# Changing an antibody Fv against a YlxR domain-containing protein

The target, a YlxR domain-containing protein: MDPVRTCIGCRSRAPRSSLLRVVAQQSRVLADTSAVLPGRGAWLHPTLECLRLAQRRRAFGRALRVTGELDTSDLENRLNG

The starting heavy (HC) and light (LC) chains, each numbered sequentially: VH: QVQLQQSGAELARPGASVKLSCKASGYTFTDYFINWVKQRTGQGLEWIGEIYPKEGITYYNEKFKGKATLTADKSSSTAYMQLSSLTSEDSAVYFCTREPAVDDDDIDDREYWGQGTLVTVSA VL: QAVVTQESALTTSPGETVTLTCRSSTGASIEYMGINWVQEKPDHLFTGLIGGTSNRAPGVPARFSGSLIGDKAALTITGAQTEDEAIYFCALDTPSTTVFGGGTKLTVL

A model of the two together, with the target as the first chain:
Amino acid sequence: MDPVRTCIGCRSRAPRSSLLRVVAQQSRVLADTSAVLPGRGAWLHPTLECLRLAQRRRAFGRALRVTGELDTSDLENRLNG
Amino acid sequence: QVQLQQSGAELARPGASVKLSCKASGYTFTDYFINWVKQRTGQGLEWIGEIYPKEGITYYNEKFKGKATLTADKSSSTAYMQLSSLTSEDSAVYFCTREPAVDDDDIDDREYWGQGTLVTVSA
Amino acid sequence: QAVVTQESALTTSPGETVTLTCRSSTGASIEYMGINWVQEKPDHLFTGLIGGTSNRAPGVPARFSGSLIGDKAALTITGAQTEDEAIYFCALDTPSTTVFGGGTKLTVL
Repeated sequence: MDPVRTCIGCRSRAPRSSLLRVVAQQSRVLADTSAVLPGRGAWLHPTLECLRLAQRRRAFGRALRVTGELDTSDLENRLNG
Repeated sequence: QVQLQQSGAELARPGASVKLSCKASGYTFTDYFINWVKQRTGQGLEWIGEIYPKEGITYYNEKFKGKATLTADKSSSTAYMQLSSLTSEDSAVYFCTREPAVDDDDIDDREYWGQGTLVTVSA
Repeated sequence: QAVVTQESALTTSPGETVTLTCRSSTGASIEYMGINWVQEKPDHLFTGLIGGTSNRAPGVPARFSGSLIGDKAALTITGAQTEDEAIYFCALDTPSTTVFGGGTKLTVL
């Protein structure tokens, strides 16, 4: 009943409730905290460590099925703090 | 089925350069990072760096910046590592291994390794 | 730079359960690092066993499992076999680099 998803940063499996859904819109990666935004989503631990791992692995474009460069700055600002 | 075939042993003098190759087969070359790893006799493993052939993006261990240069040729499914300004500290066996760039449930991070290339640097 | 620490050597017997550990010197949240386990057999025969801390690679025997125990990553071999005698490395992925541990030599007597 508690679905499990893979974090695209560390690649560990985790309960969906512990992960942040992200989507691509207009070449930007947006956090989808209520899991309501349309489009293909991916799942990420809401930590700078996993964000940086996903950036290193070029995981956002692959997981979100987007060609070209993705701007992760909104997500970075959200997780800084 | 997945294979990483590495080039043959190298004997080099101090100050020279060598270029090692890692030819991939049995999978989609551009879906995986190629990592390079150093093993000196009686010592553990050191990660040198990696390349994502689809984009040509590289990451290096800071220790090996200026020493190693990673490239890839998508048309031949071959990754390369050039080692420059060789010293005796560079004498080691060098391995390539692959790591997926995708987020699927079949995690095969560094499951498949090349057979290694011995580099010997002698005066 | 992080240092990754593993037991230098462990001895077990066929059929026993043995656990190898892997710890980062930073003490940071290891759960958010990408953790791999790799087996080395003679002569330089490397095989990756575990990725993403606990995900067994395809074709790897079910007796191998990965987990987190406190601040350590763990590789557990349930029912060790003589062919499991090997050196086991863990690797930690960070945003900028990958760090291998020193390796654990497992002897199966």

All structures and outcomes here were computed predictions, and none was confirmed by experiment.

## HC glutamate 50 to tyrosine, HC aspartate 105 to threonine, LC tyrosine 32 to glycine

These changes reduced predicted binding relative to the starting design. HC Glu50 (CDR-H2) had formed salt bridges with target Arg56 and Arg57, and HC Asp105 (CDR-H3) with target Arg13. LC Tyr32 (CDR-L1) had rested against target His45, Thr47 and Cys50. The variant, stripped of both charges and that ring, could not be placed reliably.

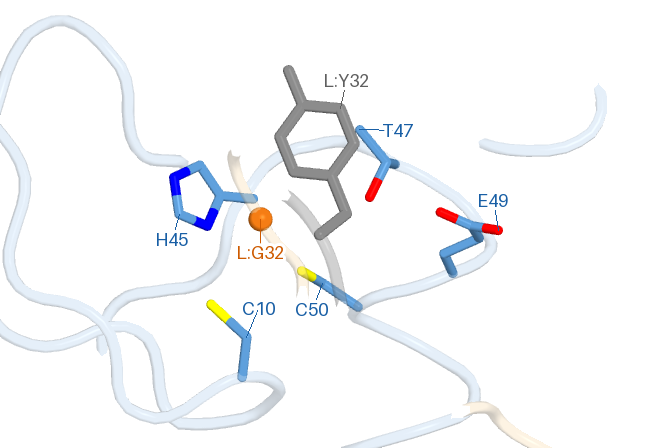
LC tyrosine 32 to glycine (old side chain gray, new orange) near target His45, Thr47 and Cys50 (blue). Each close-up shows one of several predicted models, with close polar atoms joined by dashes; the text goes by what most predictions agree on, which may be fewer bonds.

## HC arginine 110 to asparagine

This change gave a likely better binder and was carried forward. HC Arg110 (CDR-H3) had held a positive charge near target Arg56 and Arg57, whereas asparagine made no lasting contact. Relief of that repulsion probably outweighed losses elsewhere, including the salt bridges from HC Asp31 to target Arg62 and HC Glu50 to target Arg57.

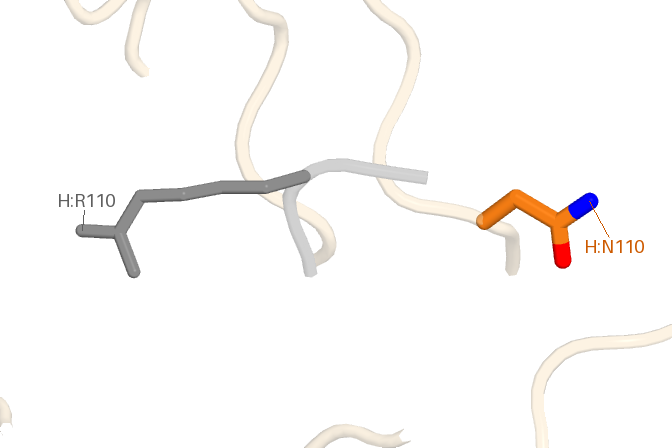
HC arginine 110 to asparagine, with the old binder laid onto the new pose and no target residue close enough to draw.

## HC glutamate 55 to aspartate, LC aspartate 93 to glutamate, LC threonine 97 to valine

With these changes in place, the binder was predicted to underperform the running best. HC Asp55 (CDR-H2) and LC Glu93 (CDR-L3) kept their salt bridges to target Arg58 and Arg57, respectively, but lost their packing there. LC Val97 (CDR-L3) preserved a backbone hydrogen bond to target Arg56.

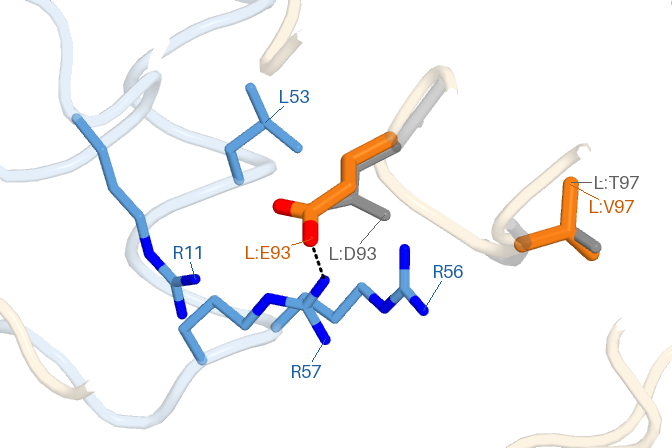
LC aspartate 93 to glutamate and threonine 97 to valine near target Arg56 and Arg57.

## LC aspartate 93 to glutamate

Alone, this change left predicted binding flat against the running best and was not kept. The longer acid both packed against target Arg57 and paired with its charge, as aspartate had.

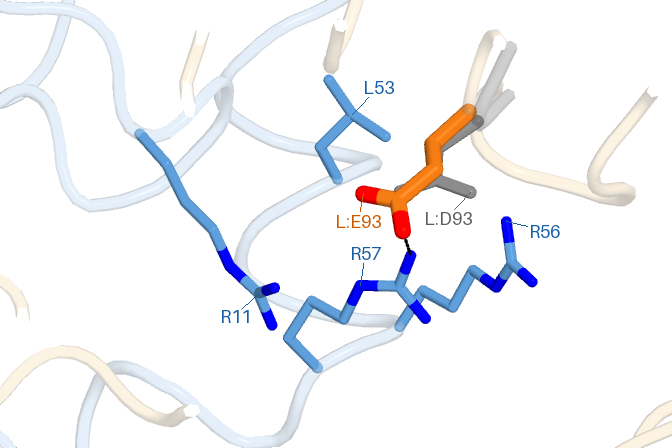
LC aspartate 93 to glutamate near target Leu53, Arg56 and Arg57.

## HC glutamate 55 to aspartate

This change by itself reduced predicted binding relative to the running best. Aspartate, one carbon shorter, kept the salt bridge to target Arg58 but no longer lay against it, and HC Asp104 lost its salt bridge to target Arg40. Those losses may explain the decline in this background.

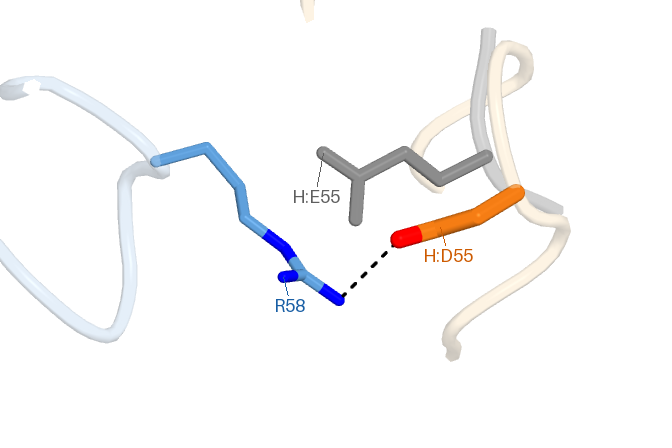
HC glutamate 55 to aspartate beside target Arg58.

## HC phenylalanine 33 to aspartate, HC valine 102 to aspartate, LC proline 95 to glutamine

This variant was likely a far poorer binder than the running best and had no dependable pose. HC Phe33 (CDR-H1) had packed against target Arg57 and Arg58, HC Val102 (CDR-H3) against target Arg11, and LC Pro95 (CDR-L3) against target Arg52. Arginine offers a hydrocarbon stem as well as a charge, so polar replacements may have sacrificed useful packing.

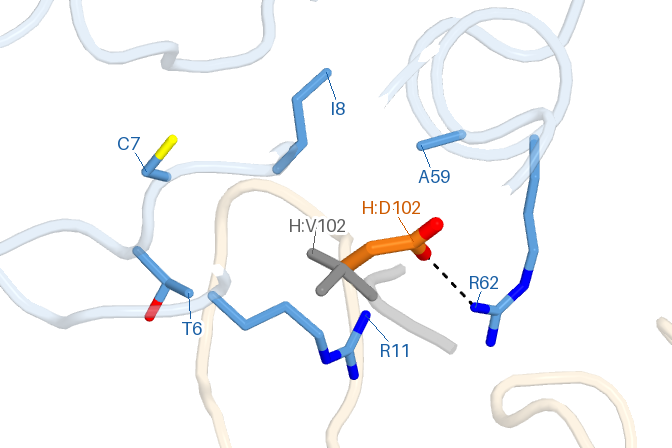
HC valine 102 to aspartate near target Ile8, Arg11 and Arg62.

## HC valine 102 to threonine, HC aspartate 108 to glutamate

With both CDR-H3 changes, the binder roughly matched the running best in the prediction, and neither was kept. Threonine, shaped like valine but more polar, only grazed target Arg11. Neither acid at HC 108 held a steady target contact.

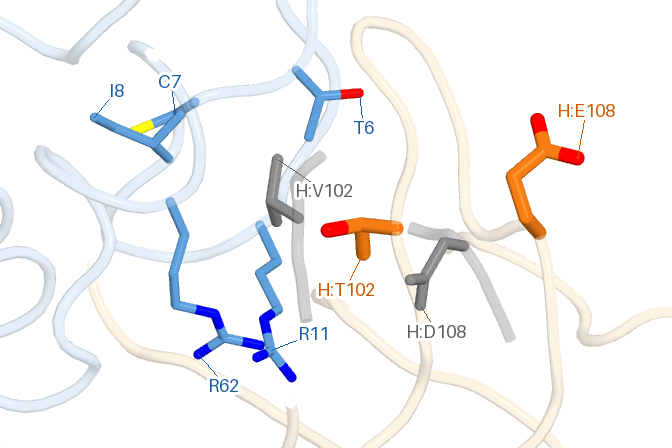
HC valine 102 to threonine and aspartate 108 to glutamate, with target Ile8, Arg11 and Arg62.

## LC aspartate 93 to glycine

Predicted binding went down against the running best. Glycine gave up the packing and salt bridge with target Arg57 and merely brushed the area. A new hydrogen bond from LC Thr53 to target Ser12 apparently did not compensate.

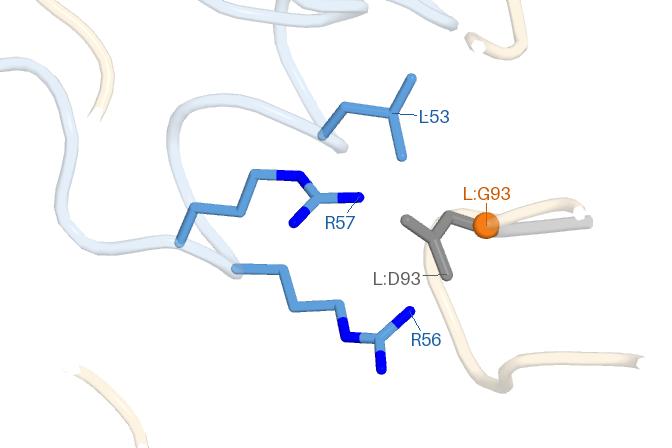
LC aspartate 93 to glycine near target Leu53, Arg56 and Arg57.

## LC aspartate 93 to tyrosine

This change did essentially nothing to predicted binding, so the running best stood. Tyrosine traded the salt bridge for packing against target Leu53, Arg56 and Arg57 and a hydrogen bond to Arg56, while HC Glu99 lost its salt bridge to target Arg11. Together with the glutamate and glycine variants, this suggested that filling the site mattered more than charge.

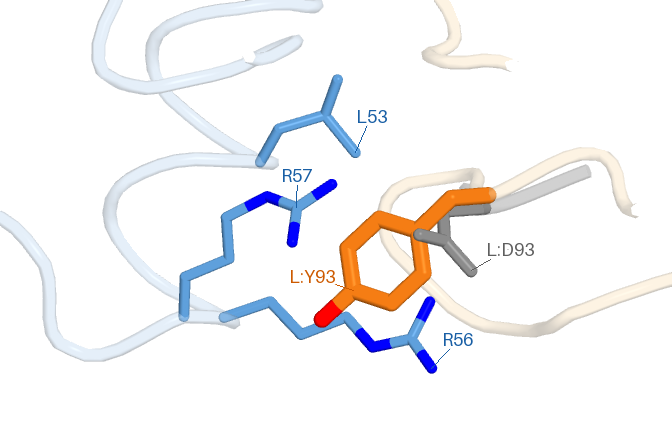
LC aspartate 93 to tyrosine near target Leu53, Arg56 and Arg57.

## LC proline 95 to leucine

This change gave a likely far poorer binder than the running best, with no trustworthy pose. Proline had packed against target Arg52. Its ring also restricts the backbone, so it may have helped shape CDR-L3.

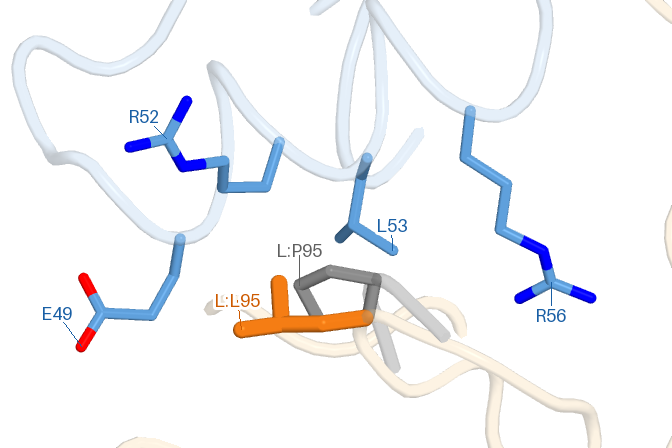
LC proline 95 to leucine near target Glu49, Arg52 and Leu53.

## LC glycine 34 to aspartate, LC proline 95 to tyrosine, LC threonine 98 to isoleucine

With these changes, the binder was predicted to fall far short of the running best, and its placement was uncertain. LC Gly34 (CDR-L1) had just reached target Cys10 and Leu53, perhaps leaving little room for a side chain. Isoleucine lacked the hydroxyl with which LC Thr98 (CDR-L3) had bonded to target Arg56, and tyrosine replaced the proline at target Arg52. Any of these could have contributed.

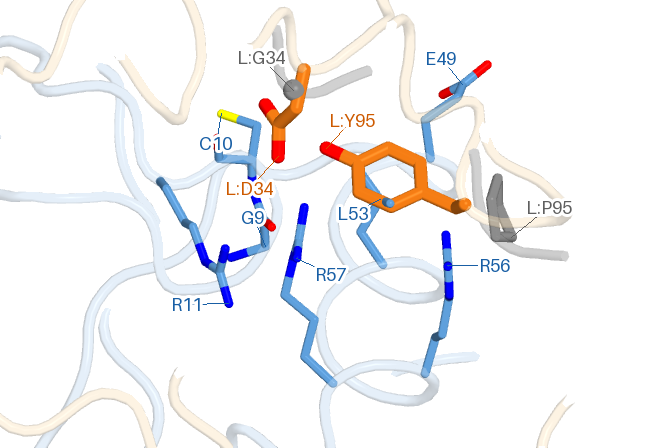
LC proline 95 to tyrosine and glycine 34 to aspartate, laid onto the earlier pose near target Cys10, Leu53 and Arg56.

## HC tyrosine 59 to arginine, LC proline 95 to aspartate

Predicted binding stayed level, and the running best stood. HC Arg59 (CDR-H2) still packed against target Arg56 but brought a like charge close and lost tyrosine's hydrogen bond to target Arg58. LC Asp95 kept the packing against target Arg52, showing that proline was not indispensable. New contacts from HC Glu99 to target Arg57 and LC Thr53 to target Ser12 may have offset the costs.

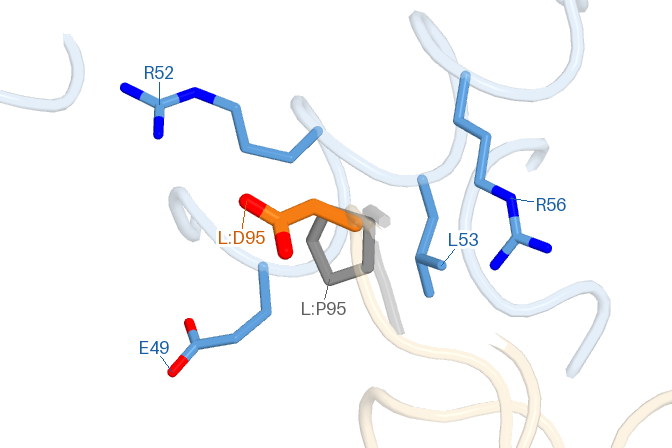
LC proline 95 to aspartate near target Glu49, Arg52 and Arg56.

## HC phenylalanine 33 to isoleucine, HC glutamate 55 to aspartate, LC threonine 53 to alanine

This combination improved predicted binding and became the running best. HC Ile33 packed against target Arg57 but no longer Arg58, and HC Asp55 again kept only its salt bridge to target Arg58. LC Ala53 (CDR-L2) lightly touched target Ser12, where threonine had made no steady contact. These contacts did not explain the gain. Since HC Asp55 had fared worse alone, the other changes or the combination were presumably responsible.

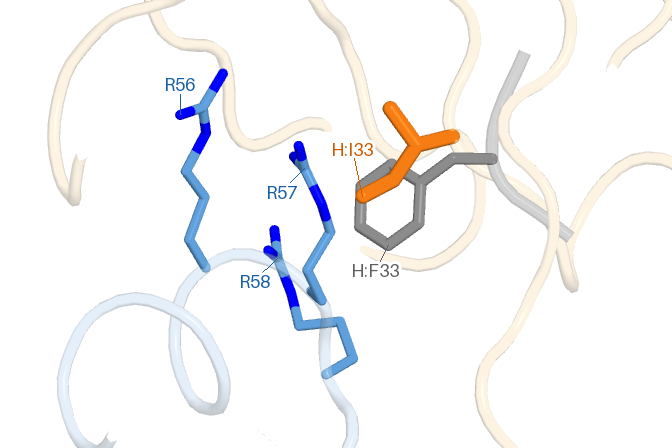
HC phenylalanine 33 to isoleucine near target Arg56, Arg57 and Arg58.

## HC alanine 101 to glycine, HC aspartate 103 to serine

This CDR-H3 pair gave a likely better binder and became the running best. HC Gly101 exchanged alanine's packing against target Arg62 for a backbone hydrogen bond to target Arg11. HC Ser103 gave up a salt bridge to target Arg65 and settled against target Ala63. HC Val102 moved from target Ile8 and Arg11 to Arg62 and Ala63, and HC Tyr52 also reached Arg62, although LC Gly52 lost its bond to target Ser12. The smaller residues perhaps let the loop seat itself better.

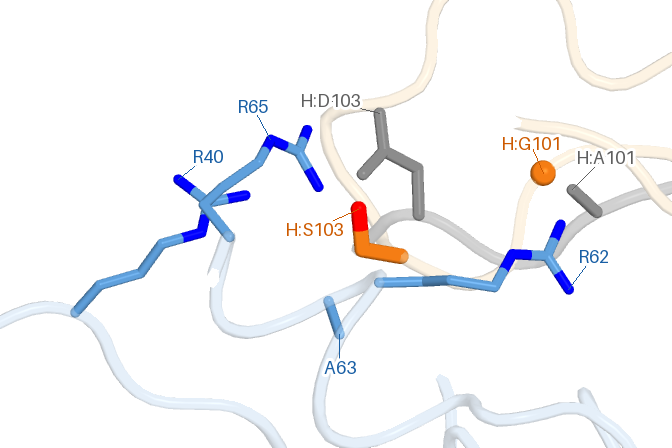
HC aspartate 103 to serine and alanine 101 to glycine near target Arg62, Ala63 and Arg65.

## HC aspartate 104 to glycine, LC aspartate 93 to glycine, LC proline 95 to lysine

With these changes, the binder was predicted to underperform the running best. HC Asp104 (CDR-H3) had packed against target Arg5 and Thr6, hydrogen-bonded to Thr6 and formed a salt bridge with Arg13, while glycine made only glancing contacts. LC Gly93 again lost hold of target Arg57, and LC Lys95 still packed against target Arg52. Removing well-placed acids probably outweighed new backbone bonds to target Thr6 and Ser12.

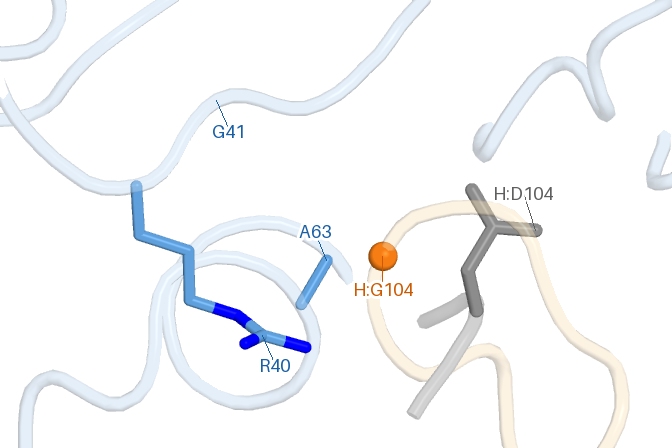
HC aspartate 104 to glycine, with the old binder laid onto the new pose near target Arg40, Gly41 and Ala63.

## LC asparagine 55 to aspartate, LC threonine 98 to asparagine

Predicted binding dropped steeply against the running best. LC Asp55 (CDR-L2) still packed against target Arg13 but lost the hydrogen bond to the target Arg11 backbone, plausibly because aspartate lacks asparagine's amide donor. LC Asn98 kept its bond to target Arg56, and LC Gly52 regained one to target Ser12. The contacts hardly accounted for so large a drop.

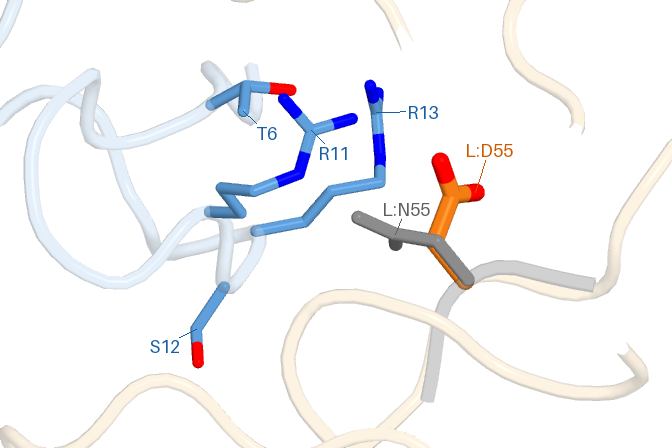
LC asparagine 55 to aspartate near target Arg11, Ser12 and Arg13.

## HC aspartate 31 to glutamine, HC isoleucine 33 to tryptophan

These CDR-H1 changes reduced predicted binding relative to the running best. HC Gln31 kept the backbone hydrogen bond to target Arg62. HC Trp33 packed against target Arg57 and Arg58 and bonded to the Arg57 backbone. HC Glu99 gained a salt bridge to target Arg62, while HC Ile57 lost contact with target Arg58. The added contacts left the decline unexplained, though crowding or the lost negative charge may have contributed.

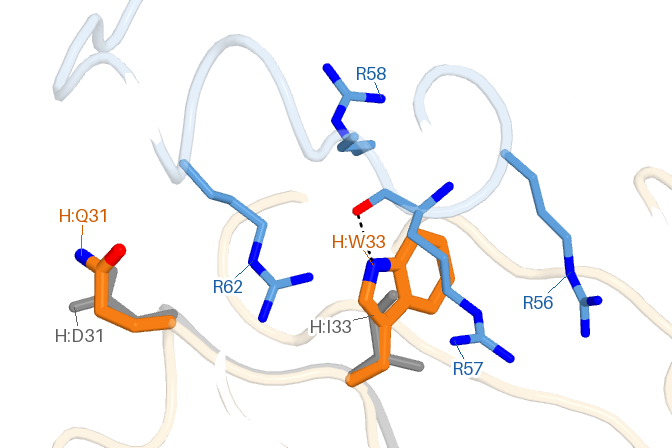
HC isoleucine 33 to tryptophan and aspartate 31 to glutamine near target Arg57, Arg58 and Arg62.

## LC proline 95 to leucine

In this newer background, the change gave a likely poorer binder than the running best, though by a smaller margin than before. Leucine packed against target Arg52 as proline had, so the cost may have lain in loop shape.

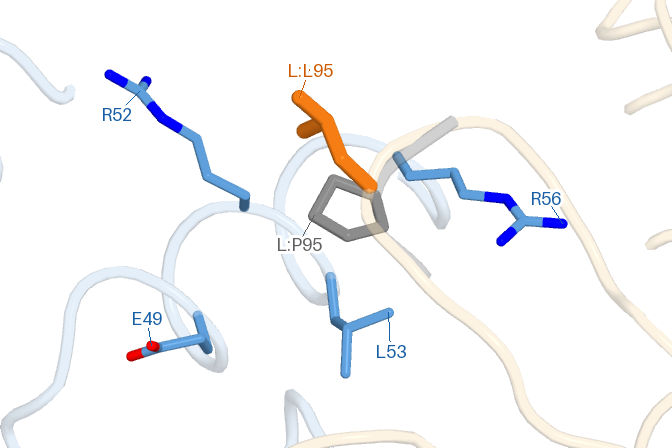
LC proline 95 to leucine near target Arg52, Leu53 and Arg56.

## The resulting design

The overall best carried HC Ile33, Asp55, Gly101, Ser103 and Asn110, plus LC Ala53. It was predicted to bind far better than the starting design, with a confidently modelled interface.

Its sequence: VH: QVQLQQSGAELARPGASVKLSCKASGYTFTDYIINWVKQRTGQGLEWIGEIYPKDGITYYNEKFKGKATLTADKSSSTAYMQLSSLTSEDSAVYFCTREPGVSDDDIDDNEYWGQGTLVTVSA VL: QAVVTQESALTTSPGETVTLTCRSSTGASIEYMGINWVQEKPDHLFTGLIGGASNRAPGVPARFSGSLIGDKAALTITGAQTEDEAIYFCALDTPSTTVFGGGTKLTVL

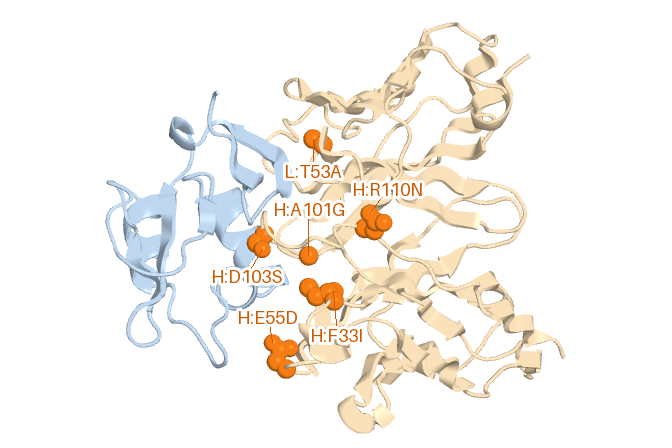
The whole complex, with the target pale blue, the binder pale orange and side chains differing from the start as orange spheres.

## What the predictions favored

Against this arginine-rich surface, the predictions favored well-placed acids: HC Glu50 at target Arg56, HC Glu99 at Arg57, HC Asp55 at Arg58, HC Asp104 at Arg13, and HC Asp105 and Asp106 at Arg65. LC 93 needed a side chain against target Arg57, either an acid or tyrosine. HC 110 did better neutral than positive.

Packing came from HC Ile33, Trp47, Tyr52 and Tyr59 along target Arg56 to Arg62, LC Tyr32 around target His45 to Cys50, and LC Pro95 at target Arg52. Small residues at HC 101 and 103 were favored as a pair around HC Val102. Hydrogen bonds joined LC Asn55 to target Arg11, and LC Thr94, Thr97 and Thr98 to target Arg56.

The predictions argued against glycine at LC 93 and leucine at LC 95 and, less certainly because other changes accompanied them, against glycine at HC 104, tryptophan at HC 33 and aspartate at LC 55. Adding acids indiscriminately was not favored, even on so positive a target.